# Side-chain substitutions in a nanobody against a tRNA-binding protein

The target was a tRNA-binding domain-containing protein from Actinomycetota.

Target sequence: MADLIVGRVLEVSDHPGSRAPSYLVRLDLGGRGEREAQMEPGDYSKDELVGTLLVVSVEDGEPIVLAARSHGGPRLVRPDADVDPGTLVA

Starting nanobody, numbered sequentially: DVQLVESGGGLVQPGGSLRLSCAASGRTFSTLAMGWFRQAPGKAREFVVAISWNGKTKDAVSLEGRFTISRDNAKNTVYLQINSLRPEDTAVYYCASGNLGYGPRMAREEGYRYWGQGTLVTVSS

Predicted structure:
């Protein structure tokens, strides 16, 4: 069973070696420390991601950035208000 | 939650300057984008200027750089410096905050969750 955790985007870079376009996102997960996750860029620029809050799923492997699929690509799952990094989504 | 309170509005002469303040309270003030919007009598509210978590700023091109935003995280305060004031700058000025990064969405009201009640600026002789 995976935990859903709020994270803050600290840094975004292009993911090296990926066949498809991909971002490498460094995240502050509060008490769980800093983690890296891969995400599909969609129409998000790196600048518009830095400093924002989003949700990741954490289990045994790499964190997975949560997104809903739409016709225009992925749309991030995000808090609509100020929430501390590391907050468990229940 | 974040609470936003604007201050510094008042009556000023054309050509003058004014500095507005927006005091924010809450656990994570420094984690959000901050913006200034304004609403003149009988008009829709419009974007003025915003600053991202990491200090990048975006302003409305039509305002010709006369409006400058800055933030002081130690004081949980955002400032709006208004220079070369004109009568058409008369409006209620609102501070706002939201989970936004630098980009076109910073200029749109929809992303701003928290709003102050506004401070009136009147420019007349």
């Amino acid at each position: 069973m995976a935990d859903l955790i709020v994270g803050r985007v600290l840094e975004v870079s292009d993911h090296p070696g990926s066949r498809a376009p991909s971002y490498l996102v460094r995240l502050d997960l509060g008490g769980r420390g800093e983690r890296e996750a891969q995400m599909e860029p969609g129409d998000y620029s790196k600048d518009e991601l830095v400093g924002t809050l989003l949700v990741v799923s954490v289990e045994d492997g790499e964190p997975i950035v949560l997104a809903a699929r739409s016709h225009g690509g992925p749309r991030l799952v995000r808090p609509d208000a100020d929430v501390d990094p590391g907050t468990l989504v229940a | 939650d974040v609470q936003l309170v604007e201050s510094g509005g008042g009556l000023v002469q054309p050509g003058g300057s004014l500095r507005l303040s927006c005091a924010a309270s809450g656990r994570t003030f420094s984690t959000l984008a901050m913006g200034w919007f304004r609403q003149a009598p009988g008009k829709a509210r419009e974007f003025v200027v915003a600053i991202s978590w990491n200090g990048k700023t975006k302003d409305a091109v039509s305002l010709e750089g006369r409006f400058t935003i800055s933030r002081d995280n130690a004081k949980n305060t955002v400032y709006l410096q208004i220079n070369s004031l004109r009568p058409e700058d008369t409006a209620v000025y609102y501070c706002a905050s939201g989970n936004l990064g630098y980009g076109p969405r910073m200029a749109r009201e929809e992303g701003y969750r928290y709003w102050g009640q506004g401070t009136l600026v009147t420019v007349s002789s």

All structures and binding changes described here were predicted computationally rather than measured.

## 1. W53S/Y102H/Y114R

In the starting binder, W53 of CDR2 rested against target R8, L10, V50 and G51. In CDR3, Y102 contacted target D47 and shared a backbone hydrogen bond with E48, while Y114 lay against A81 and D82. According to the prediction, this mutant should bind less tightly than the starting design.

S53 hydrogen-bonded to target R8 and the G51 backbone, H102 made backbone bonds with D47 and E48, and R114 found no stable partner. The new polar contacts may not have compensated for the aromatic packing lost across the three swaps.

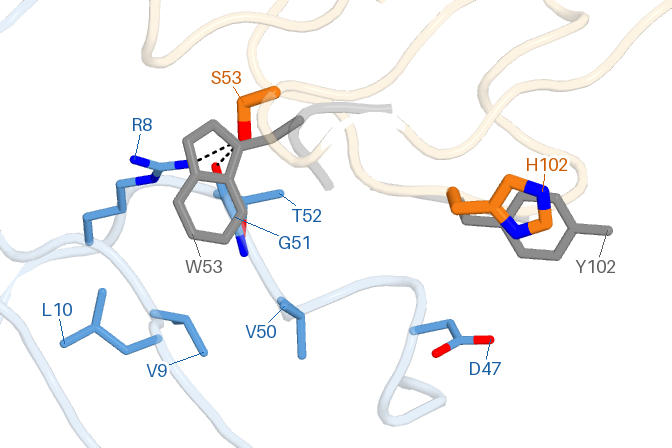
W53S/Y102H near target R8, L10, D47 and V50, with old side chains gray, new ones orange and target residues blue. Each close-up shows one of several predicted models, with close polar atoms joined by dashes; the description keeps to bonds found in a majority of the models.

## 2. N99Y

Binder N99, in CDR3, hydrogen-bonded to the backbone of target L53 and P79 and rested against L53. With tyrosine there, predicted binding deteriorated sharply from the starting level.

The complex could not be modelled reliably. A bulky phenol probably could not reproduce the bonds made by the short amide.

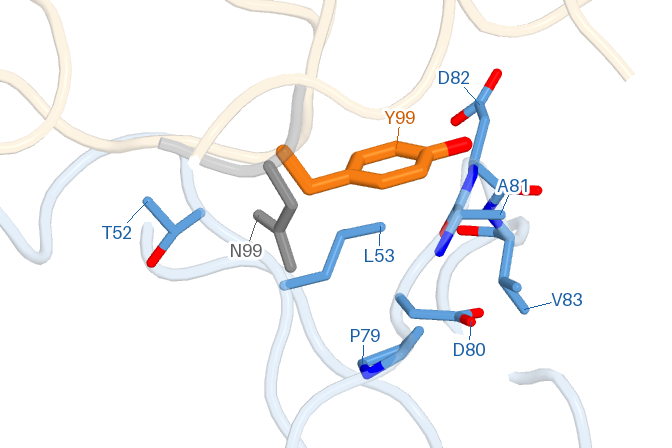
N99Y overlaid on the earlier pose, near target L53 and P79.

## 3. G101A/Y102P/Y114D

In CDR3, G101 grazed target D47, E48, V50 and T52, Y102 engaged D47 and E48, and Y114 contacted A81 and D82. In the model, the three swaps appeared to compromise binding severely.

No dependable pose emerged. Proline lacks a backbone NH and restricts loop shape, and aspartate would face the acidic target D82, so several explanations were possible.

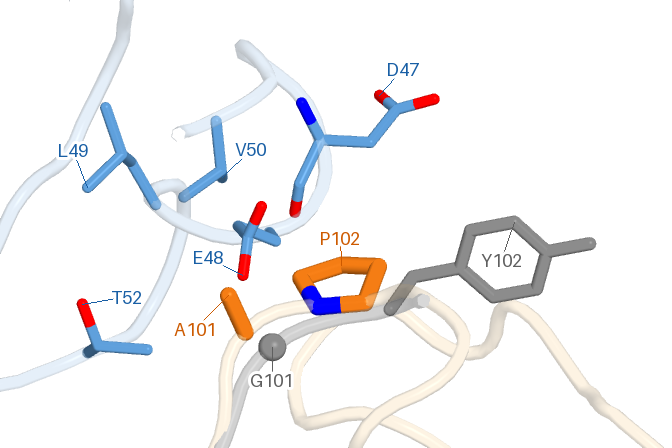
G101A/Y102P overlaid on the earlier pose, near target D47, E48 and V50.

## 4. Y102R/R105Y/R113E

Besides Y102, this mutant replaced two CDR3 arginines: R105, salt-bridged to target D43 and E48, and R113, salt-bridged to D80. One would expect it to bind far more weakly than the starting design.

Its placement was uncertain. Removing both arginines and introducing glutamate opposite target D80 plausibly spoiled the charge match, although no swap was isolated.

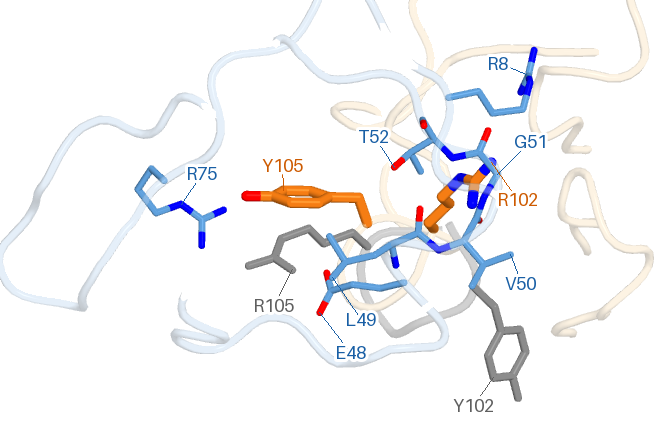
Y102R/R105Y overlaid on the earlier pose, near target E48 and R75.

## 5. F29D

Binder F29, in CDR1, made only glancing contact with target D82. The aspartate mutant should, by prediction, bind more tightly than the starting design, and it became the best design so far.

D29 lay near the like-charged target D84, which did not explain the gain. However, binder S30 acquired a hydrogen bond to D82, suggesting that the swap let CDR1 settle differently.

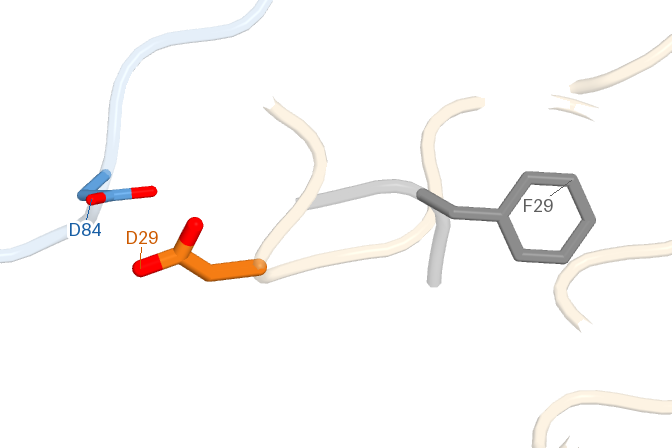
F29D near target D84, with the old binder overlaid on the new pose.

## 6. N99I

On the F29D background, isoleucine replaced the asparagine that bonded to the backbone of target L53 and P79. Computed binding fell far below that of the best design so far.

The model gave no trustworthy arrangement. Isoleucine might have suited the nonpolar L53, but its side chain cannot form hydrogen bonds, which presumably mattered more.

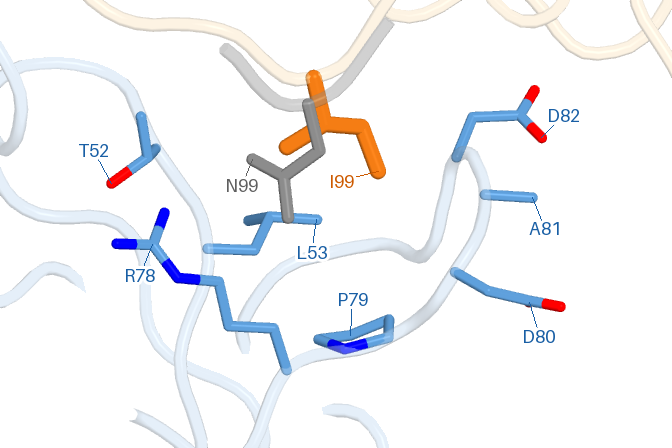
N99I near target L53, P79 and D80.

## 7. N54H/G101S/Y102F

N54 of CDR2 rested on target V50, G101 skirted the same region, and Y102 now shared backbone bonds with both D47 and E48. These swaps appeared to weaken predicted binding greatly.

The binding geometry was unresolved. Phenylalanine retains the ring and backbone of tyrosine, so added bulk at positions 54 or 101 was a reasonable suspect, though the lost hydroxyl could not be excluded.

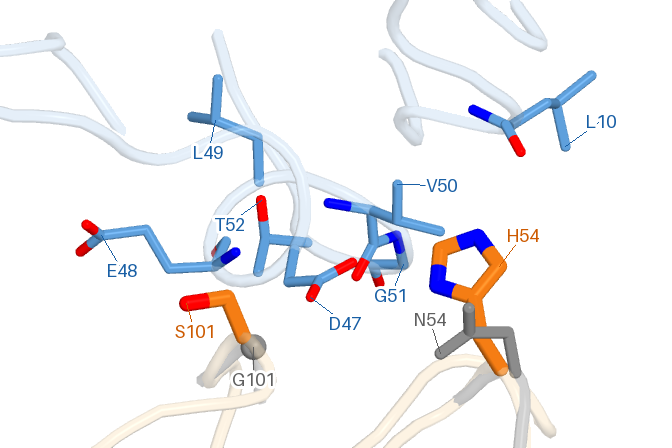
N54H/G101S overlaid on the earlier pose, near target D47, V50 and T52.

## 8. D29F/L100G/Y102F

This mutant reverted D29, which lay near target D84, and altered two CDR3 residues: L100, which brushed T52, and Y102, which engaged D47 and E48. One would expect much weaker binding than with the best design so far.

No clear pose was obtained. The reversion undid a favorable swap, and glycine may additionally have loosened CDR3.

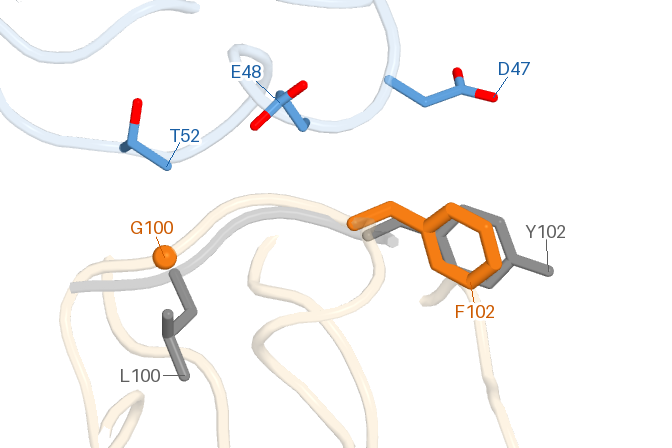
L100G/Y102F overlaid on the earlier pose, near target D47, E48 and T52.

## 9. S30E

Binder S30, in CDR1, hydrogen-bonded to target R8 and D82. The glutamate mutant should bind less tightly in the model than the best design so far.

E30 formed a salt bridge with target R8, but lost the D82 bond and approached the acidic D28. Among so many carboxylates, a small neutral hydroxyl was probably the better partner.

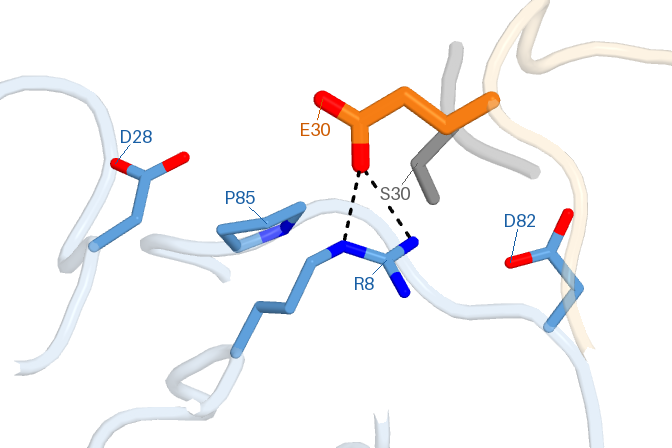
S30E near target R8, D28 and D82.

## 10. S30V/G101E/R105K

S30 bonded to target R8 and D82, G101 lay beside D47 and E48, and R105 now sat near the like-charged R75. With all three replaced, predicted binding deteriorated steeply.

The interface could not be assigned reliably. Valine lacks the serine hydroxyl, and glutamate would add bulk and negative charge beside an acidic helix, so either may have contributed.

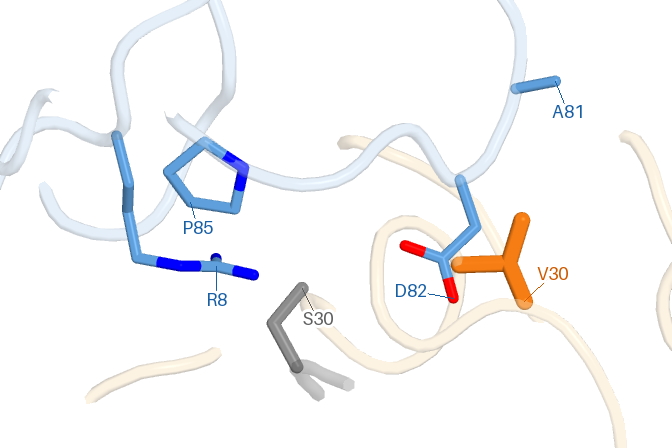
S30V overlaid on the earlier pose, near target R8 and D82.

## 11. L100F

Binder L100 had only marginal contact with target T52. In the calculations, phenylalanine appeared to impair binding heavily relative to the best design so far.

No convincing complex resulted, and so slight a contact did not account for this. The leucine may instead have supported the shape of CDR3.

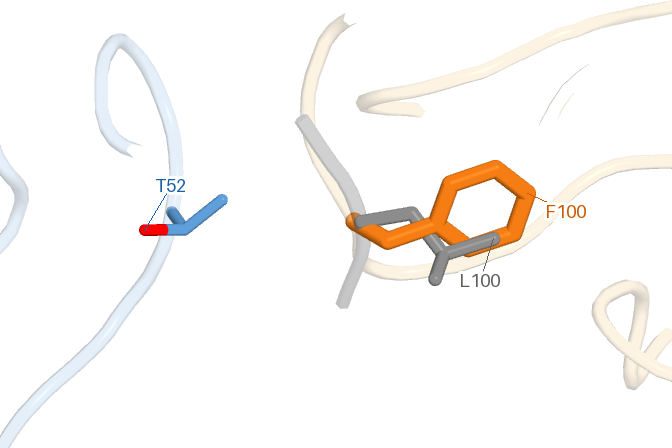
L100F near target T52.

## 12. R27L/L32A/Y114L

In CDR1, R27 formed a salt bridge with target D84, and L32 lay against L53 and D82. Y114 of CDR3 contacted A81 and D82. One would expect this mutant to bind more tightly than F29D alone, and all three swaps were carried forward.

L27 lay along target D82, V83 and D84, and A32 made a backbone hydrogen bond to D82, while L114 had no persistent contact. Binder T28 gained hydrogen bonds to D84 and D29 gained a salt bridge with R8, although the V2 contact with D82 and the S30 side-chain bond to R8 disappeared. The smaller side chains may together have let CDR1 fit the target loop more closely.

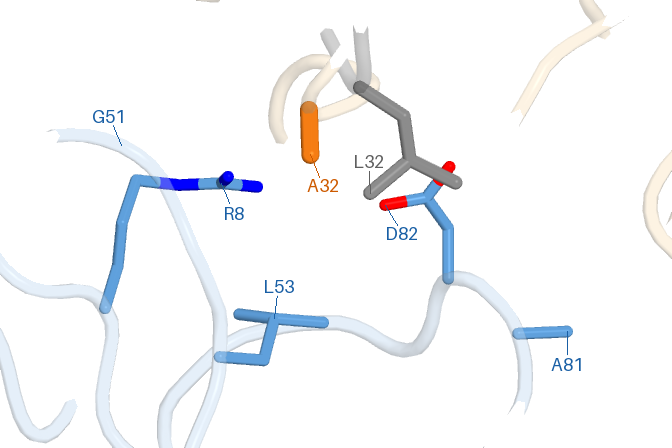
L32A near target R8, L53 and D82.

## 13. A32S/N99L/G101I

A32 bonded through its backbone to target D82, N99 bonded to L53 and P79, and G101 lightly touched D47, E48, V50 and T52. This mutant should bind far less tightly, by prediction, than the best design so far.

Its orientation remained undetermined. Loss of the N99 amide could have sufficed, though the other swaps may have added to the effect.

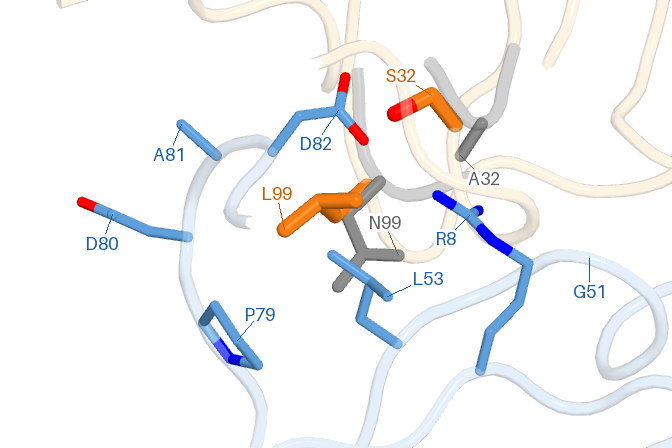
A32S/N99L overlaid on the earlier pose, near target L53, P79 and D82.

## 14. N99G

This swap removed the binder side chain linking target L53 and P79. Modelled binding dropped far below that of the best design so far.

Again, no pose was credible. Since glycine fared poorly, as the larger residues had, crowding alone seemed an unlikely explanation, and the asparagine's hydrogen bonds were the likelier requirement.

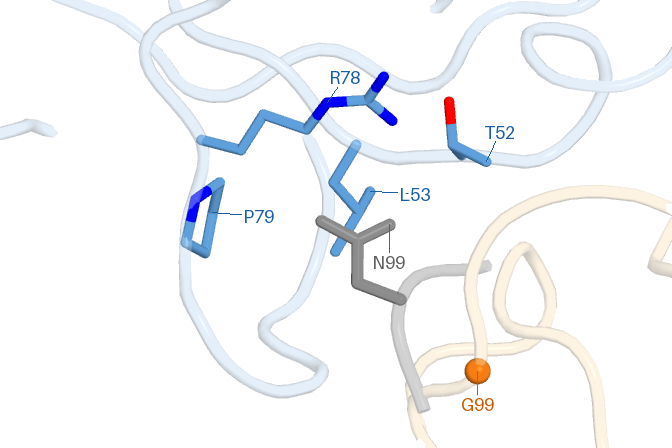
N99G overlaid on the earlier pose, near target L53 and P79.

## 15. A32N

Binder A32 engaged target D82 through its backbone. In the prediction, asparagine appeared to compromise binding relative to the best design so far.

N32 kept that bond and pressed against D82, and binder S97 gained a bond to the same residue. However, binder T31 lost its contact there, and R105 approached target R75. The larger side chain may have disturbed the fit of CDR1.

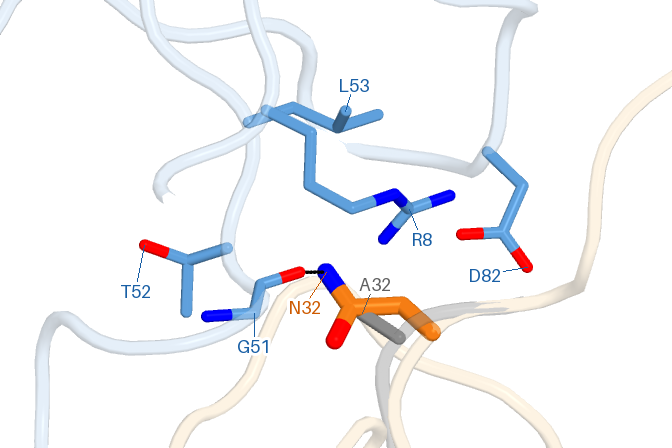
A32N near target L53 and D82.

## 16. R113K

Binder R113 lay against target D80 and formed a salt bridge with it. One would expect the lysine mutant to bind about as tightly as the best design so far, which was retained.

K113 preserved the packing but not the salt bridge, suggesting that this particular ion pair was dispensable.

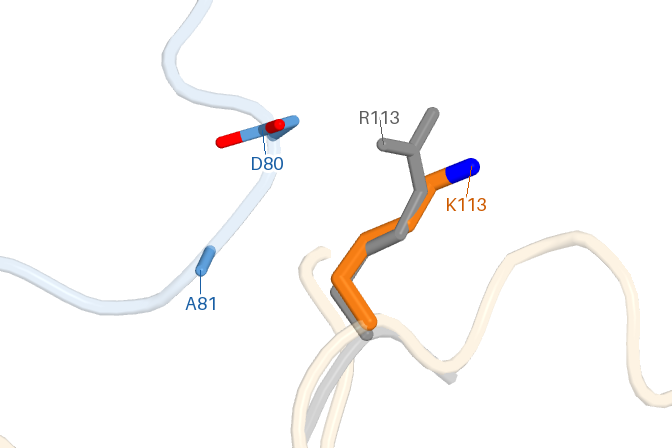
R113K near target D80 and A81.

## What the predictions favored

The best design overall, R27L/F29D/L32A/Y114L, had a confidently modelled interface and was predicted to bind far better than the starting nanobody.

Final sequence: DVQLVESGGGLVQPGGSLRLSCAASGLTDSTAAMGWFRQAPGKAREFVVAISWNGKTKDAVSLEGRFTISRDNAKNTVYLQINSLRPEDTAVYYCASGNLGYGPRMAREEGYRLWGQGTLVTVSS

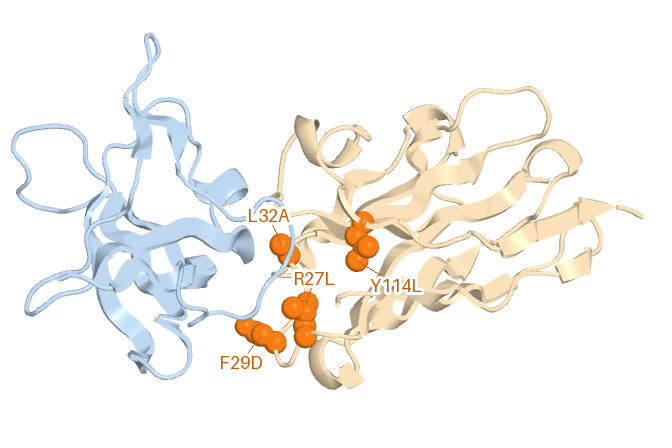
The final complex, with the target pale blue, the binder pale orange and side chains changed from the start as orange spheres.

The predictions most clearly favored asparagine at binder position 99, bonded to the backbone of target L53 and P79, and leucine over phenylalanine at 100. Binder G101 and Y102, beside target D47, and W53, covering R8, L10, V50 and G51, also seemed worth keeping, although they were changed only in combination. K56 paired with target D47 but was never varied, and either arginine or lysine served at 113, opposite D80.

Along target R8 and the D82–P85 loop, the predictions favored a CDR1 rich in backbone hydrogen bonds, with aspartate at 29, serine at 30, alanine at 32 and, less certainly, leucine at 27. They argued against replacing N99, enlarging positions 30, 32 or 100, and assuming that an added salt bridge would compensate for a poorer fit.